Client: What is the target, and where does the binder sit?

Consultant: The target is an archaeal RNA-binding protein of the YhbY family. The site spans a helix and a neighbouring strand, with nonpolar side chains in the middle and charged ones around the edge. All structures and binding outcomes here come from computation, and none is an experimental measurement.

Client: Here is the target sequence: MIEISEIKVPRAIMEAAKSRDLQTTIRVGKGGLSESVMNEVNDQLGSRPLVKIKLNRGVAGEKYARLGIIAEIEEKTNSHAVFVRGNVAVLWRR

The starting design is a helical minibinder of 66 residues: SEEAENELRLIMIKLIKIAPRIIKFLLKNGIASAKEAKAIEKSVRKTFNKILDKYVDDSKEDDEDQ

Structure prediction before any mutation:
């Protein structure tokens, strides 16, 4: 089954995701996407509208791999990355 | 522009999620061999990195270096 769906993100969510006031609350280290990391992401998404994560230095050596990690998080936590820049991604769960 | 780069990153994430589904479909239906599927996956990775390297500037992304 091949689908590319367009997720409509409220403007307020997009603005908040880009804000420098949004603090990183989850870091992914060289251990990668452990079950512990995924559980923490899920927990925070249950209590916060936006969750900002950062991939620590050395987690991914190329842009494809970095975006692949974010894609895996989206899959496992049923969320959407609404802002991605460098090693930072902001997740939103409708 | 910055907005366009962010859109590209988000679109690429969606495509990265879809590519393995396509490759799996090709394998299951006998359309591609395991060797061909591996070659397709490698080609997709190379092409996406090339596009991202050309159009996305991540040199300013270290907001929290400490």
């Amino acid at each position: 089954m091949i689908e590319i769906s367009e997720i409509k993100v409220p403007r307020a969510i997009m603005e908040a995701a880009k804000s420098r006031d949004l603090q990183t609350t989850i870091r992914v280290g060289k251990g990668g996407l452990s079950e512990s990391v995924m559980n923490e992401v899920n927990d925070q998404l249950g209590s916060r509208p936006l969750v900002k994560i950062k991939l620590n230095r050395g987690v991914a050596g190329e842009k494809y791999a970095r975006l692949g990690i974010i894609a895996e998080i989206e899959e496992k936590t049923n969320s959407h990355a609404v802002f991605v820049r460098g090693n930072v991604a902001v997740l939103w769960r409708r | 522009s910055e907005e366009a780069e962010n859109e590209l990153r988000l679109i690429m994430i969606k495509l990265i999620k879809i590519a393995p589904r396509i490759i799996k479909f090709l394998l299951k239906n006998g359309i591609a061999s395991a060797k061909e599927a591996k070659a397709i996956e490698k080609s997709v990775r190379k092409t996406f990195n090339k596009i991202l390297d050309k159009y996305v500037d991540d040199s300013k992304e270290d907001d929290e270096d400490q």

What does p.Glu2Arg do, at the beginning of the binder's first helix?

Consultant: It is predicted to be tolerated, ranking level with the reference, meaning the best design so far. Binder Glu2 forms a salt bridge with target Arg85, whereas arginine puts a like charge there. That pairing seems to matter little. Only improvements are carried forward, so Glu2 stays.

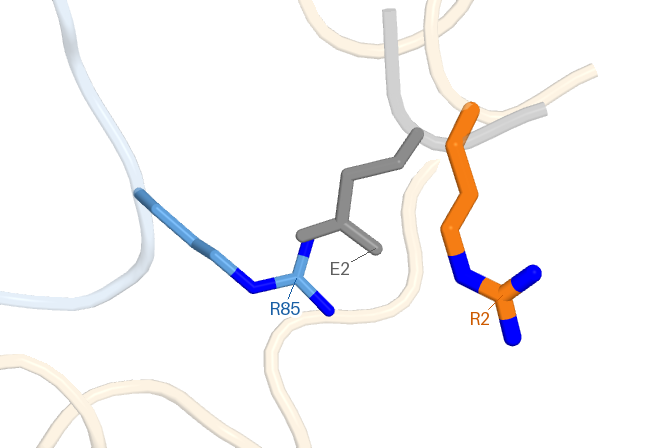
The p.Glu2Arg substitution beside target Arg85, with the old side chain gray, the new one orange and the target blue. Only one of the repeated predictions is pictured each time, with dashes for its possible hydrogen bonds; the discussion ignores those that don't recur across predictions.

Client: And p.Asn6Asp, a turn further along?

Consultant: This variant is predicted to be advantageous and becomes the reference. Binder Asn6 hydrogen-bonds to the backbone of target Val84; aspartate instead lies against target Arg85 in a salt bridge. Binder Arg9 also loses its hydrogen bond to the Val84 backbone. The new charge pair, from a side chain of nearly the same size, probably outweighs these losses.

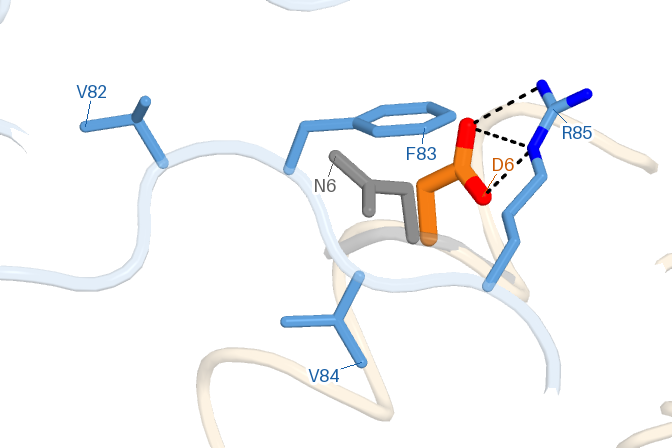
The p.Asn6Asp substitution with target Val82, Phe83, Val84 and Arg85.

Client: How does p.Val56Ile fare, in the loop after the second helix?

Consultant: The prediction is neutral, so valine remains. Either residue hydrogen-bonds to target Lys63 through its own backbone, an interaction that need not depend on an extra side-chain carbon.

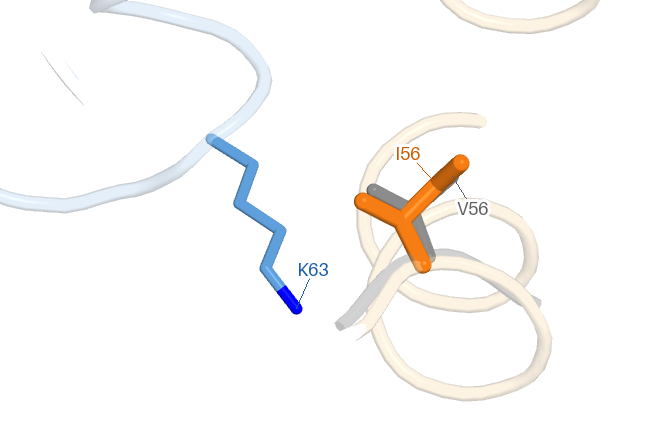
The p.Val56Ile substitution with target Lys63.

Client: What about reversing a charge in the first helix with p.Arg9Glu?

Consultant: It is predicted to be tolerated, without displacing the reference. Binder Arg9 rests against target Val84 and the similarly charged Arg85. Glutamate keeps the Val84 contact, touches target Leu67 and forms a salt bridge with target Arg66. However, binder Leu52 and Val56 lose backbone hydrogen bonds to target Lys63, and binder Asp58 loses its bond to target Gly86. Gains and losses may cancel.

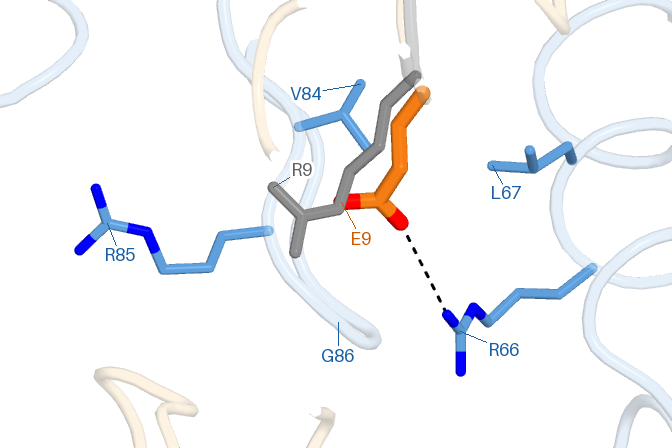
The p.Arg9Glu substitution with target Arg66, Leu67, Val84, Arg85 and Gly86.

Client: What happens with p.Asp65Ser, in the third helix?

Consultant: No real change is predicted, and the reference stands. Binder Asp65 makes salt bridges with target Arg27 and Lys54, while serine finds no lasting partner. These pairings near the chain's end appear dispensable.

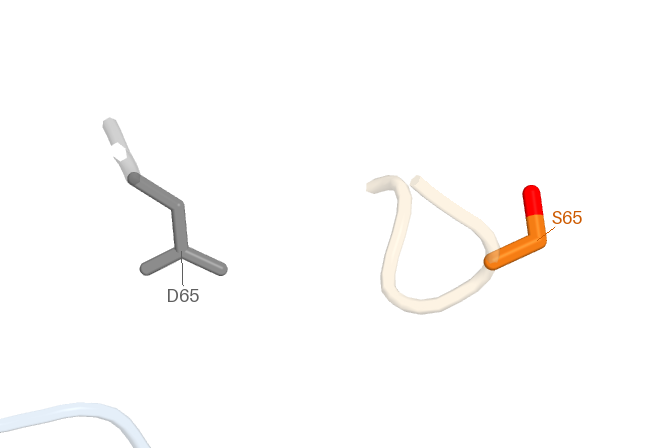
The p.Asp65Ser substitution, with the old binder laid onto the new pose and no target residue near enough to draw.

Client: And p.Asp6Ala, back in the first helix?

Consultant: That is predicted to be damaging, so Asp6 is kept. Alanine has no carboxylate to pair with target Arg85 and makes no persistent contact at all. This supports the idea that the acidic group is what makes aspartate useful here.

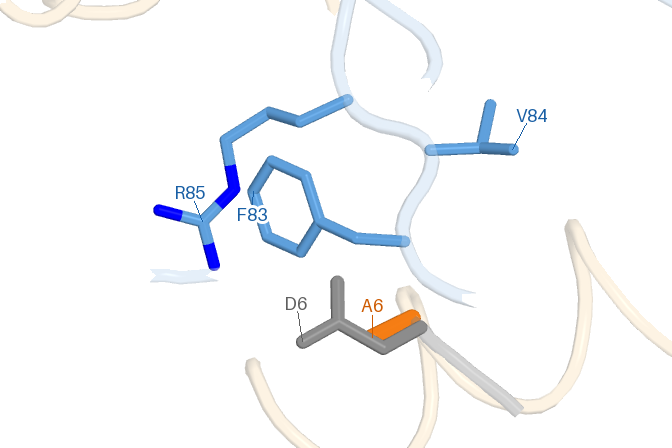
The p.Asp6Ala substitution with target Phe83, Val84 and Arg85.

Client: How about p.Asp58Leu, in the binder's loop?

Consultant: Leucine is predicted to be damaging and is dropped. Binder Asp58 forms a salt bridge with target Arg66, hydrogen-bonds to the Gly86 backbone and touches Lys63. Leucine holds none of these, and binder Leu52 and Val56 lose their backbone bonds to Lys63. Although binder Arg9 and Lys17 gain polar contacts, the aspartate's apparent role in securing the loop seems to count for more.

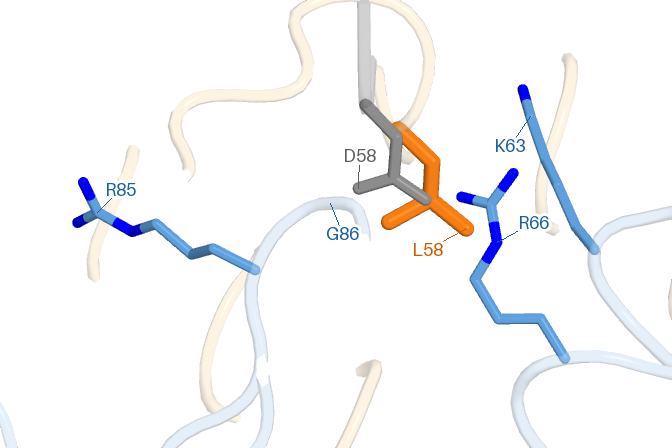
The p.Asp58Leu substitution with target Lys63, Arg66, Arg85 and Gly86.

Client: What does p.Asn49Gln do in the second helix?

Consultant: It is predicted to be tolerated, leaving the reference unchanged. Both amides sit against target Glu62 and Tyr64 and hydrogen-bond to the Tyr64 backbone. The longer glutamine gives up the hydrogen bond to Glu62, while binder Phe25 gains contact with target Ile2, and binder Leu52 with Tyr64. Retaining the backbone bond may be enough.

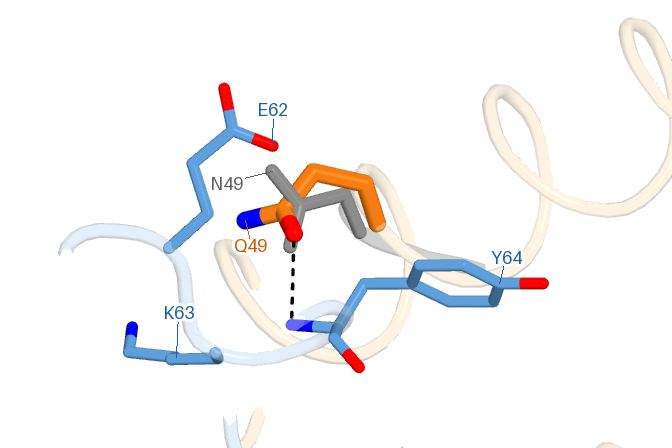
The p.Asn49Gln substitution with target Glu62, Lys63 and Tyr64.

Client: And p.Asp62Glu, in the binder's third helix?

Consultant: This one comes out neutral in the predictions and is not adopted. Binder Asp62 only grazes target Lys54 and Asn87, and glutamate has no stable contact, so there is probably little to lose.

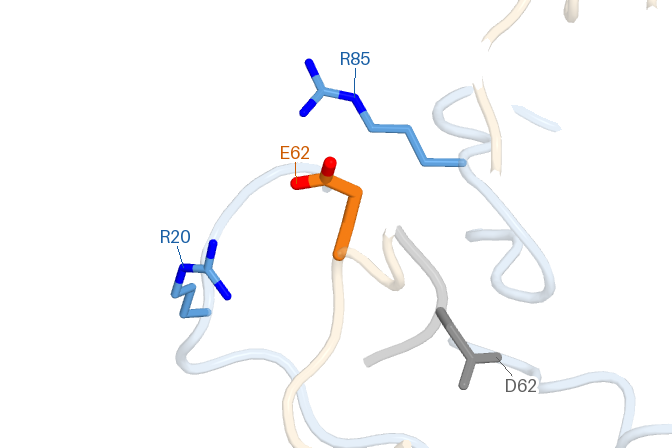
The p.Asp62Glu substitution with target Arg20 and Arg85, the old binder laid onto the new pose.

Client: What comes of p.Leu10Val, in the first helix?

Consultant: The predicted effect is damaging, and leucine stays. Binder Leu10 nestles against Ala81, Val82 and Val84 on the target strand. Valine merely brushes target His80, Ala81 and Val82. It is still hydrophobic, but seemingly too short to fill the space.

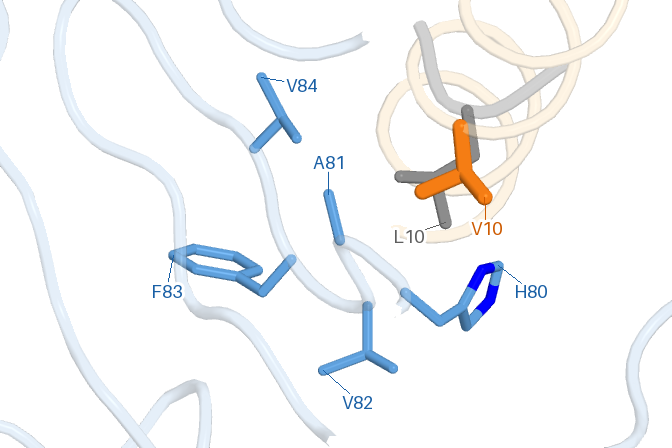
The p.Leu10Val substitution with target His80, Ala81, Val82, Phe83 and Val84.

Client: How does p.Asp53Glu compare, in the second helix?

Consultant: It is predicted to be tolerated, with no gain to carry forward. Either acid forms a salt bridge with target Lys63, whose flexible side chain can presumably accommodate both lengths. Glutamate adds some packing against that lysine, while binder Leu52 loses its backbone bond to it.

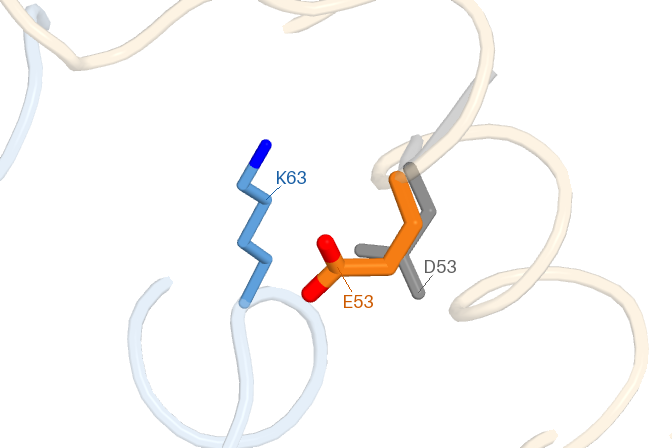
The p.Asp53Glu substitution with target Lys63.

Client: And p.Thr47Ser, in the same helix?

Consultant: The variant is predicted to be equivalent to the reference, which stays. Neither side chain engages the target steadily. A salt bridge appears elsewhere, between binder Lys17 and target Glu75, without lifting the ranking.

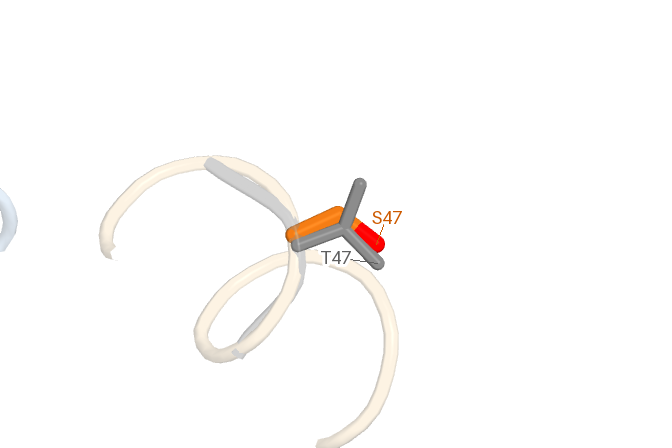
The p.Thr47Ser substitution, with no target residue close enough to draw.

Client: What about p.Arg9Trp, in the first helix?

Consultant: Tryptophan is predicted to be damaging, so Arg9 remains. The ring keeps contact with target Val84 and trades Arg85 for Lys63, Arg66 and Leu67. Binder Leu52, Val56 and Asp58 lose the same hydrogen bonds as with p.Arg9Glu, so those losses alone cannot explain the result. Perhaps glutamate compensates through its salt bridge, whereas the bulky ring crowds the binder's loop for too little return.

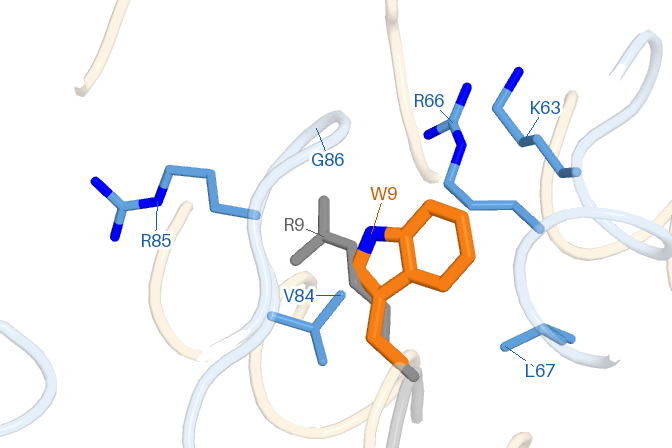
The p.Arg9Trp substitution with target Lys63, Arg66, Leu67, Val84, Arg85 and Gly86.

Client: How does p.Asp6Tyr turn out?

Consultant: It is predicted to be damaging and is set aside. Tyrosine reaches target Met14, Lys18 and Phe83 and hydrogen-bonds to the Val82 backbone. Yet the salt bridge with target Arg85 disappears, and binder Leu10 loses touch with Val82. Asparagine, alanine and tyrosine all rank below aspartate, which suggests that charge matters more here than added surface.

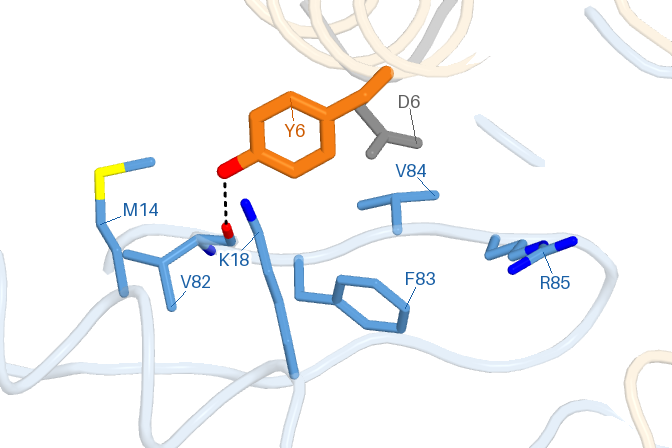
The p.Asp6Tyr substitution with target Met14, Lys18, Val82, Phe83, Val84 and Arg85.

Client: And p.Glu61Tyr, in the third helix?

Consultant: This substitution is predicted to be advantageous, and it joins Asp6 in the reference. Binder Glu61 lies against target Arg85 and forms a salt bridge; tyrosine stays against it and makes a hydrogen bond instead. An aromatic ring can pair well with arginine's flat, charged group, and with binder Glu2 and Asp6 already near Arg85, it may offer more than another acid.

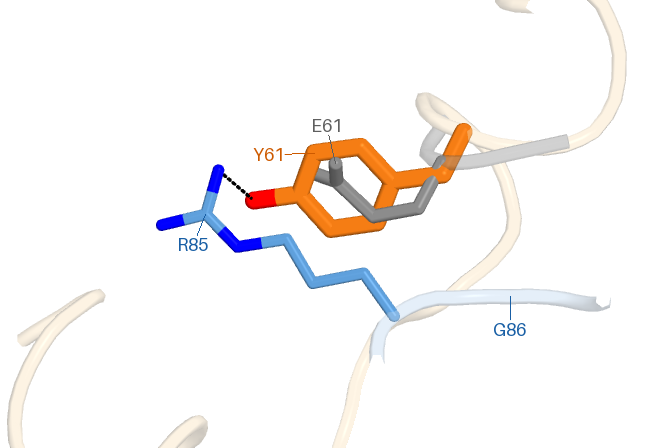
The p.Glu61Tyr substitution with target Arg85 and Gly86.

Client: What does p.Met12Tyr do in the first helix?

Consultant: It is predicted to be damaging, so methionine is retained. Binder Met12 only skims target Leu67, and tyrosine meets it more fully. However, binder Ile16 leaves target Tyr64 and Leu67 for Ala71, and binder Arg45 comes off Tyr64, though binder Leu52 gains contact there. The ring probably disturbs neighbours that already fit well.

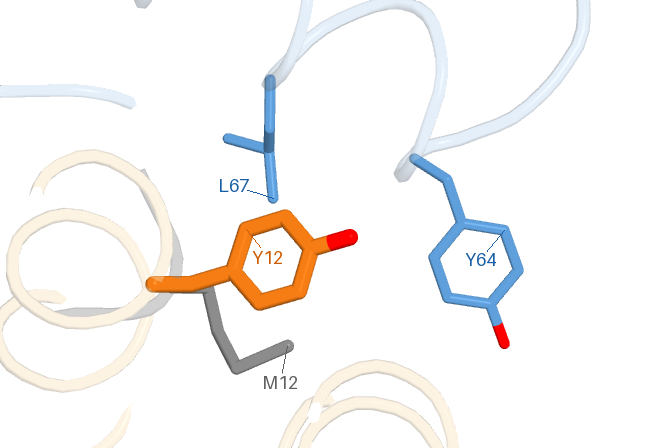
The p.Met12Tyr substitution with target Tyr64 and Leu67.

Client: How about p.Pro20Arg, further along that helix?

Consultant: Arginine is predicted to be advantageous and enters the reference. Binder Pro20 has no sustained target contact, whereas arginine lies over target Gly68 and hydrogen-bonds to its backbone. Binder Ile16 gains contact with Gly68 too. Glycine leaves its backbone accessible to a long hydrogen-bond donor, and removing proline may also steady the binder's helix. This variant does not separate the two effects.

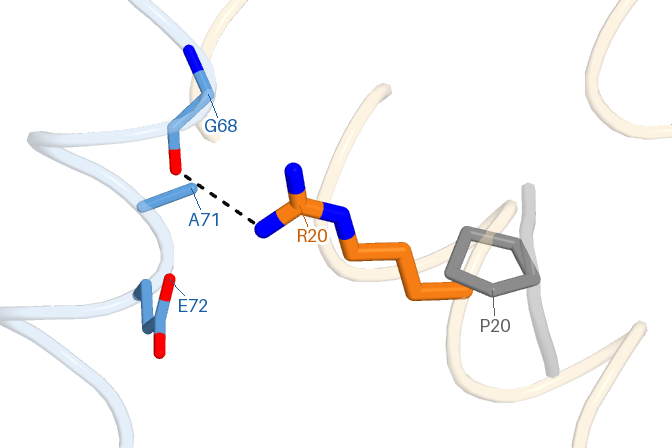
The p.Pro20Arg substitution with target Gly68, Ala71 and Glu72.

Client: Which design ranks highest overall?

Consultant: The one combining p.Asn6Asp, p.Glu61Tyr and p.Pro20Arg. It ranks far above the start, and its interface is predicted with confidence. Its sequence is: SEEAEDELRLIMIKLIKIARRIIKFLLKNGIASAKEAKAIEKSVRKTFNKILDKYVDDSKYDDEDQ

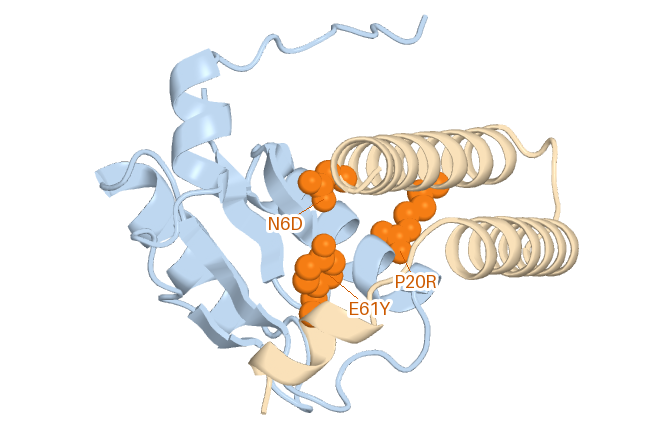
The whole final complex, with the target pale blue, the binder pale orange and side chains that differ from the start as orange spheres.

Client: So what does this target want from a binder?

Consultant: The predictions favor a hydrophobic centre, with binder Leu10 long enough to reach target Val82 and Val84. Binder Ile13, Ile16, Phe48 and Leu52 cover the target helix around Tyr64 and Leu67, though no variant tests them directly.

Around that centre, they favor an acid at binder position 6 and tyrosine at 61, both facing target Arg85; in the final model the tyrosine keeps its packing but not its hydrogen bond. They also favor aspartate at binder position 58 for target Arg66 and Gly86, and arginine at 20 for the target's Gly68 backbone. Either amide serves at binder position 49, and either acid at 53.

The changes to avoid in the binder are shortening Leu10, removing the acids at 6 or 58, and putting large rings at 9 or 12, where new contacts appear to come at the expense of existing ones.